The target is an antibiotic acetyltransferase from Roseburia inulinivorans: MVEVGDFTYGVPQINFIGHKNAYISIGRFCSFANGVKLFAGGEHHKEYVSTYPFSMFFNGRYKVGTHAEAKGPIIIGNDVWFGADAKVMSGVTIGDGAIIGAGAVVAKNIPPYAIVAGNPAKIISFRFDDETIKRLLDIKWWNWDYSMLDKAVPYIQSSNMEGLFSLYGCYTN

The starting design is a helical minibinder of 80 residues: MSLVEQLKEEGYSKKTLREVRRELLLKASKNPELADLVQQAGIAYNPLILRLEAKADEEAIEEAKQDFLQAVREVEEAEQ

The site lies mostly near the target's N terminus, where strand residues Val2, Val4, Gln13 and Ile14 flank a loop running from Asp6 to Pro12. Beside the loop's Phe7 stands a target helix bearing Tyr146, Leu149 and Asp150. The binder meets this surface with its helices 2 and 3. All structures and binding effects described here, however plausible, are computed predictions and not measurements.

The first variant makes two replacements in helix 3, Gln39 to Phe and Glu53 to Asp, and is computed to bind more tightly than the start. Gln39 rests against target Val11, whereas the phenyl ring also covers Tyr9 and Gly10. Position 53 stays acidic and close to the like charge of target Asp6. Broader coverage of the loop is the likely benefit, though neither replacement is tested alone. This variant becomes the running best.

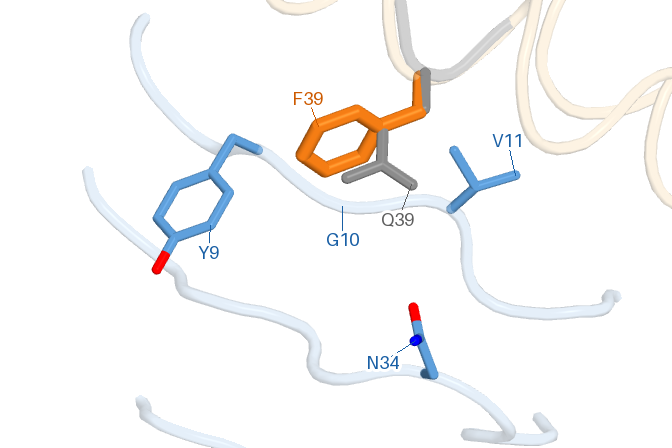
Gln39 to Phe beside target Tyr9, Gly10 and Val11, with the old side chain gray, the new one orange and target residues blue. Each close-up shows one of several predicted models, with close polar atoms joined by dashes; the text follows the consensus of the predictions, so the two can differ.

For predicted binding, the combination of Ala35 to Asn, Tyr45 to Phe and Glu76 to Asp is beneficial. Position 35 only grazes target Val11 in either form, and position 76 has no lasting contact. Removing the hydroxyl at 45 ends a hydrogen bond to target Asp6, which now forms a salt bridge with binder Arg21 in place of Lys14. Arg21 also shifts a hydrogen bond from the backbone of target Thr8 to that of Val4. These contacts do not clearly explain the gain, but all three replacements are carried forward.

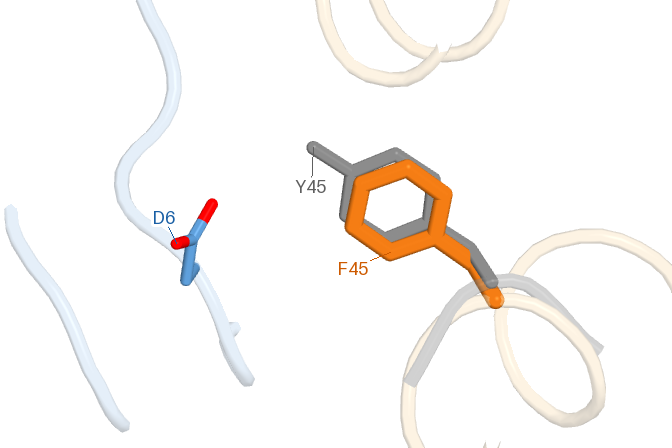
Tyr45 to Phe beside target Asp6.

Next come Arg21 to His, Ser29 to Leu and Leu50 to Tyr; relative to the running best, predicted binding deteriorates sharply. The binder cannot be placed reliably, so only the old contacts can guide us. Histidine probably cannot reach Arg21's partners, and leucine lacks the hydroxyl with which Ser29 bonds to the backbone of target Ile14. The variant is dropped.

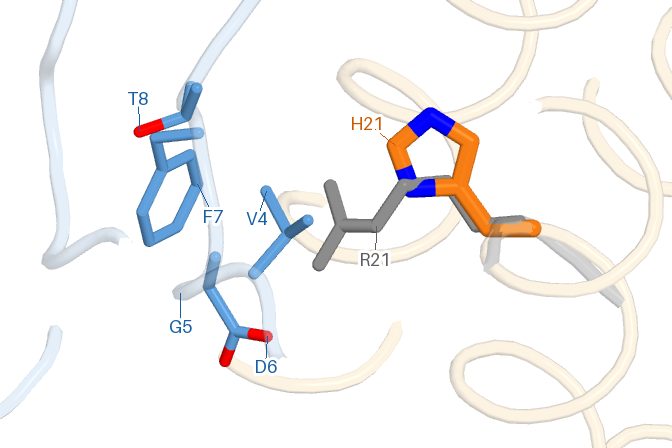
Arg21 to His beside the target stretch from Val4 to Thr8.

Arg21 to Phe, alone in helix 2, is computed to give much weaker binding. Arginine lies against target Val4, hydrogen-bonds to the backbone of Val4 and Gly5, and pairs with Asp6. Phenylalanine merely brushes target Val4 and Thr8. With neither charge nor hydrogen-bond donors, the ring appears to leave this polar stretch without a partner. Arg21 stays.

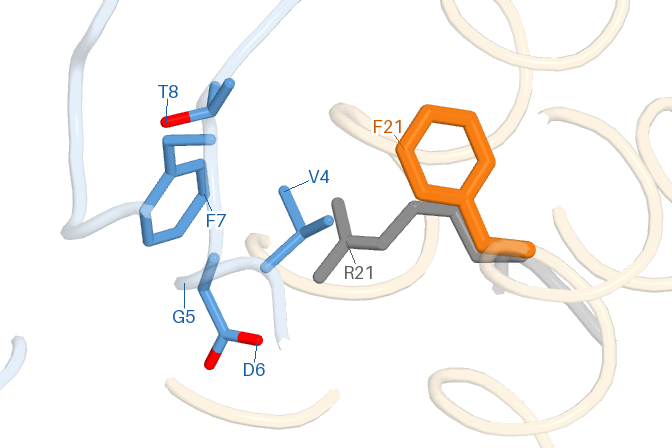
Arg21 to Phe, with target Val4, Gly5, Asp6 and Thr8.

Taken together, Ala28 to Val, Phe45 to Val and Asn46 to Leu are predicted to be very harmful to binding. Val28 sits more snugly against target Val11, but Val45 leaves the interface and binder Arg21 loses target Val4 and Asp6. Leu46 still touches target Phe7, yet cannot make asparagine's hydrogen bond to its backbone. Covering a backbone polar group without satisfying it is generally costly, which may account for part of the loss. None of these is kept.

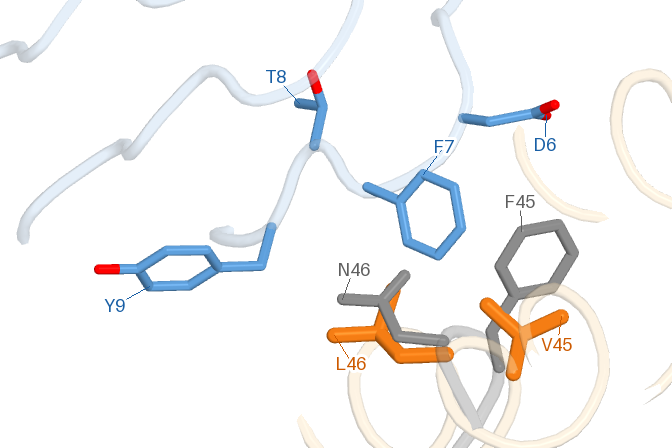
Asn46 to Leu and Phe45 to Val along the target loop from Asp6 to Tyr9.

With Ala54 to Ser in helix 3, predicted binding persists essentially unchanged. Both small side chains lie against target Tyr146, and the running best keeps alanine. Notice that binder Arg21 here trades target Val4 and Asp6 for the backbone of Thr8 at no evident cost, which suggests it has more than one workable arrangement.

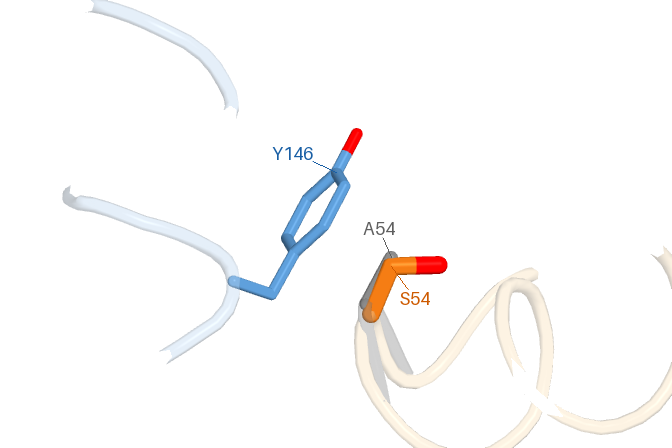
Ala54 to Ser beside target Tyr146.

For Leu50 to Trp, also in helix 3, the computed result is tighter binding. Leucine contacts target Phe7 and Tyr146; the larger indole keeps both and extends to Leu149. Because this replacement is made alone, the gain belongs to it, probably through fuller burial of the hydrophobic patch between the target's loop and helix. Trp50 joins the running best.

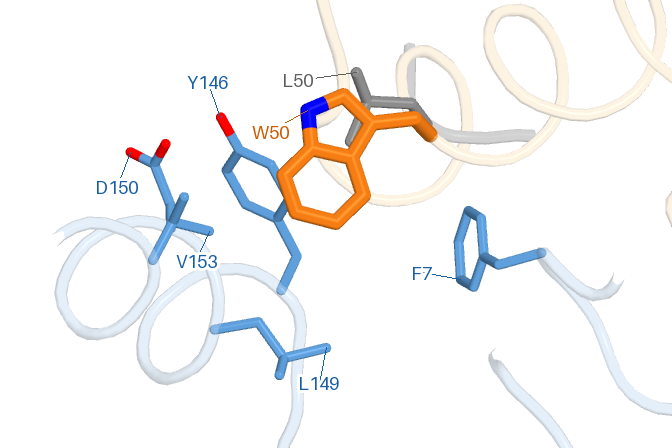
Leu50 to Trp among target Phe7, Tyr146 and Leu149.

The set Ser29 to Thr, Val38 to Tyr and Phe39 to Leu is harmful to modelled binding. Thr29 preserves the hydrogen bond to the backbone of target Ile14, although its packing moves to Gln13. Tyr38, despite its size, has less contact with target Val11 than valine does, and Leu39 falls short of Tyr9. Thinner coverage of the loop is a plausible cause, and added contacts from binder Leu25 and Leu26 evidently do not compensate. The running best stands.

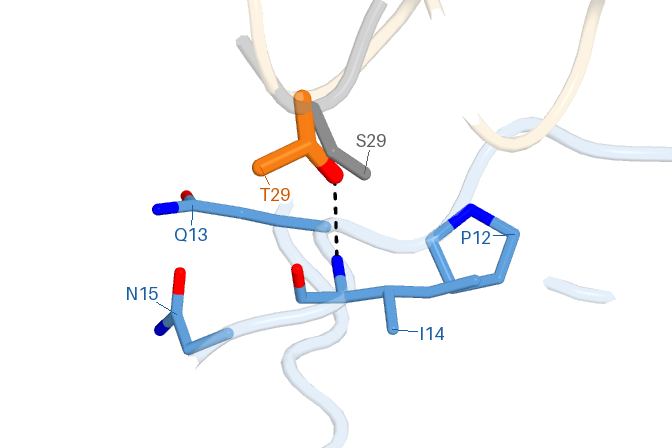
Ser29 to Thr near target Gln13 and Ile14.

Now consider Arg21 to Ala, Ala28 to Glu and Phe45 to Val; against the running best, expected binding deteriorates greatly. No dependable model of the complex emerges. In the running best, Arg21 bonds to the backbone of target Thr8, which alanine's side chain cannot do. That fits the earlier losses at position 21, although a charge near hydrophobic target Val11 or the smaller residue at 45 may contribute. All three are discarded.

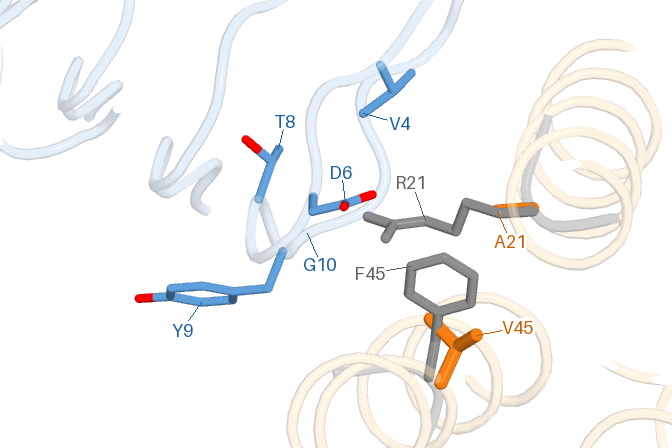
Arg21 to Ala and Phe45 to Val, laid onto the earlier design's pose, near target Val4, Asp6 and Thr8.

Weaker binding is computed for the pair examined next, Asp53 to Gly and Ala54 to Phe. Glycine removes the like charge near target Asp6, and Phe54 reaches beyond target Tyr146 to Ser147 and Asp150, so the contacts do not explain the result. Glycine may destabilize helix 3, or the ring may be a poor match for its polar neighbors. Neither replacement is kept.

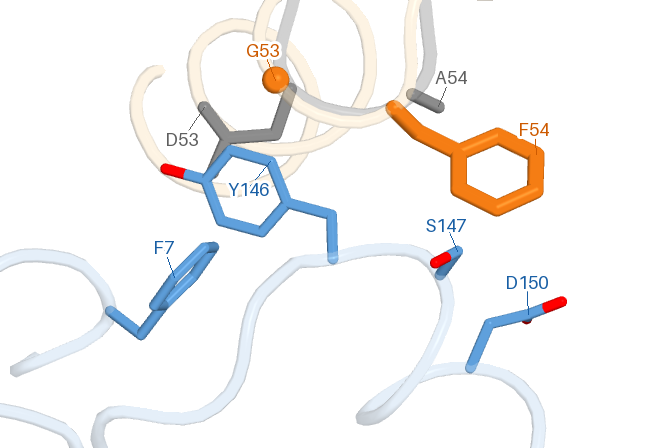
Ala54 to Phe and Asp53 to Gly near target Tyr146, Ser147 and Asp150.

For predicted binding, Arg18 to Lys, Arg21 to Gly and Asp53 to Ser are jointly very harmful. In the running best, Arg18 supplies the salt bridge to target Asp6 while Arg21 holds the backbone of Thr8. Neither Lys18 nor Gly21 maintains a contact, and Ser53 only skims target Tyr146. Helix 2 thus loses its polar grip on the loop, the likeliest cause, and the variant is set aside.

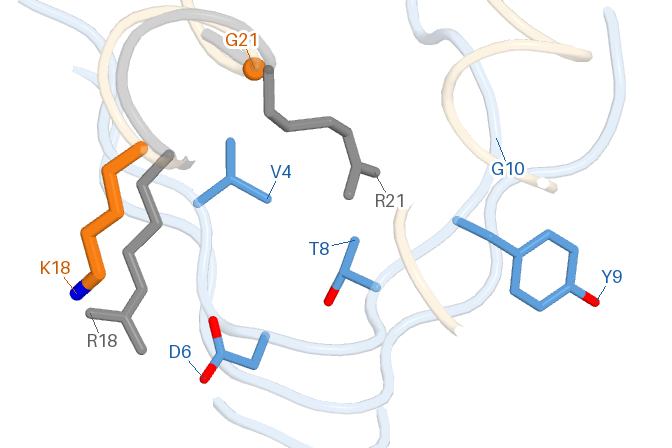
Arg21 to Gly and Arg18 to Lys near target Val4, Asp6 and Thr8.

The next replacement is Ser2 to Thr; relative to the running best, modelled binding stays about the same. This position lies in a loop at the binder's N terminus, where neither side chain engages the target. Serine remains.

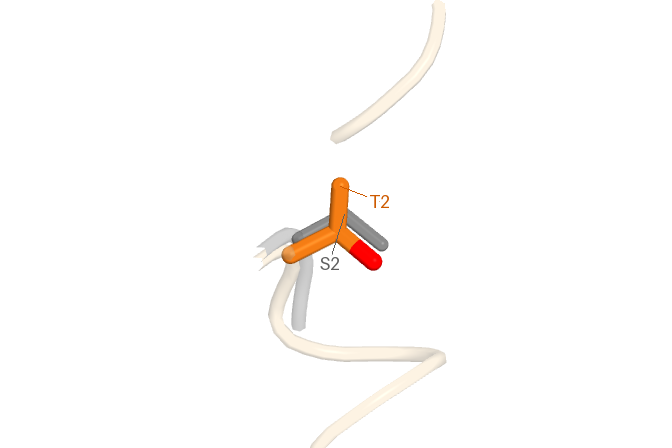
Ser2 to Thr, with no target residue near enough to be drawn.

For Ala28 to Arg, Phe45 to Leu and Asp53 to Leu, computed binding is weaker. Arg28 lies along target Val11 and hydrogen-bonds to Gln13, and Leu53 exchanges a like-charge encounter for contact with target Phe7 and Tyr146. Leu45 loses only a glancing touch on target Asp6. The contacts again leave the loss unexplained, although every variant that removes the ring at 45, always alongside other replacements, fares worse. The running best is unchanged.

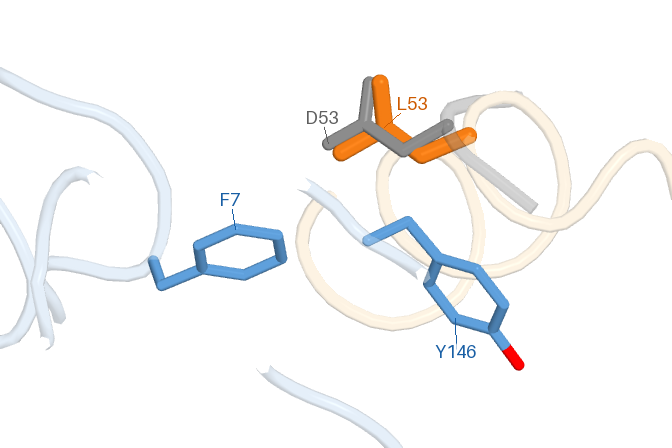
Asp53 to Leu beside target Phe7 and Tyr146.

Trp50 to Tyr, on its own, is predicted to harm binding. Tyrosine keeps target Phe7 and Tyr146 and adds a hydrogen bond to Asp150, but no longer reaches Leu149. A surface hydrogen bond must compete with water, and here it seems to be worth less than the indole's hydrophobic contact. Trp50 is retained.

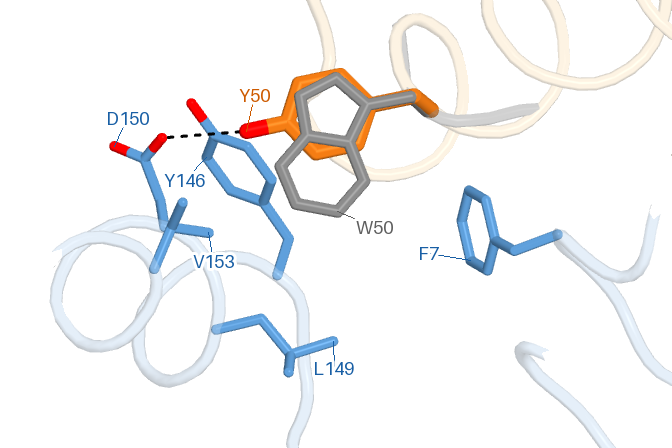
Trp50 to Tyr among target Phe7, Tyr146, Leu149 and Asp150.

With Leu25 to Phe and Asp53 to Glu, predicted binding deteriorates steeply from the running best. Leu25, in helix 2, nestles against target Val4 and Val11, whereas the ring meets Val2, Pro12, Ile14 and Ile26 instead. Glu53 leans on target Tyr146. Meanwhile, binder Ser29 and Asn46 lose their hydrogen bonds to the target backbone, and Phe39 loses target Val11. The extra bulk at 25 may push the binder out of register, though the two replacements cannot be separated. Both are dropped.

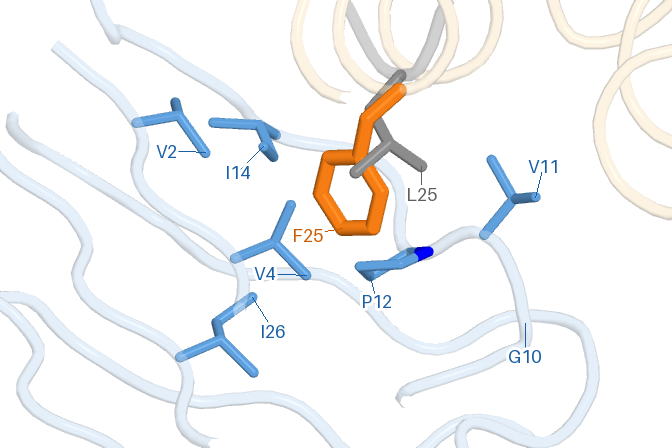
Leu25 to Phe among target Val2, Val4, Val11, Pro12, Ile14 and Ile26.

Phe39 to Glu, Asn46 to Val and Trp50 to Asn are computed to give far weaker binding. Glu39 keeps target Val11 but gives up Tyr9 and Gly10, Val46 cannot bond to the backbone of target Phe7, and Asn50 scarcely reaches target Phe7 and Tyr146. Contact thins all along helix 3, so the damage is plausibly shared. The variant is not carried forward.

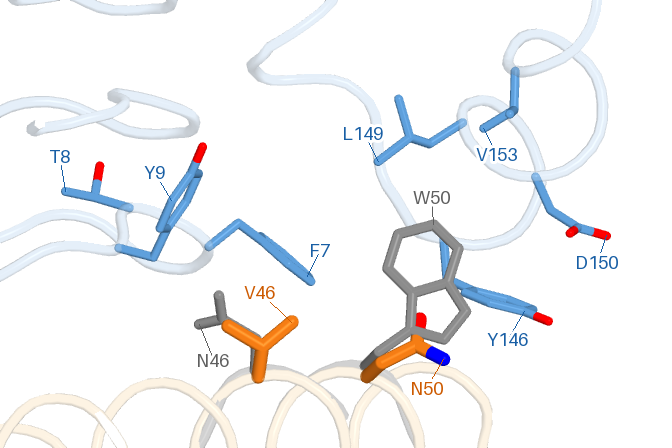
Trp50 to Asn and Asn46 to Val near target Phe7, Tyr146 and Leu149.

The overall best carries Ala35 to Asn, Gln39 to Phe, Tyr45 to Phe, Leu50 to Trp, Glu53 to Asp and Glu76 to Asp. Its interface is modelled with confidence, and it is predicted to bind far better than the start: MSLVEQLKEEGYSKKTLREVRRELLLKASKNPELNDLVFQAGIAFNPLIWRLDAKADEEAIEEAKQDFLQAVREVDEAEQ

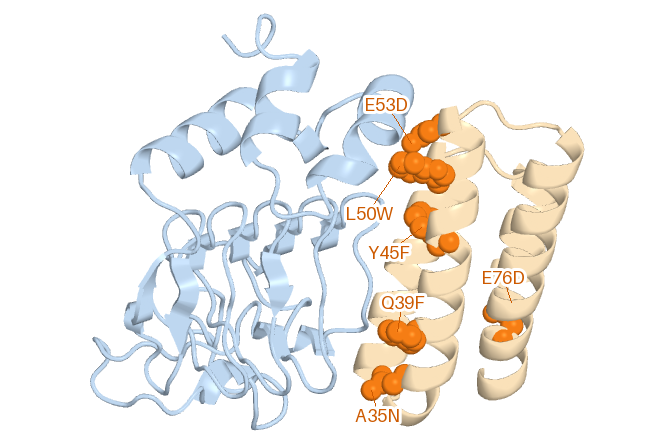
The whole final complex, with the target pale blue, the binder pale orange and side chains that differ from the start as orange spheres.

Against this target, the predictions favor hydrogen bonds to exposed backbone, surrounded by well-fitted hydrophobic side chains. The clearest evidence is for arginine at binder position 21, a long, positive donor facing the target's Val4 to Thr8 stretch, and for tryptophan at 50, spanning target Phe7, Tyr146 and Leu149. Combined replacements suggest keeping phenylalanine at 39 over target Tyr9 to Val11, leucine at 25 and valine at 38 against target Val11, and asparagine at 46 on the backbone of target Phe7. They also point, more tentatively, to a small hydroxyl side chain at 29 for the backbone of target Ile14 and a ring at 45.

The predictions argue against replacing Arg21, shrinking position 50, making 46 nonpolar or adding bulk at 25. No variant that removes the acid at 53 comes out ahead, despite its nearness to target Asp6, and extra contacts alone are no assurance of tighter predicted binding.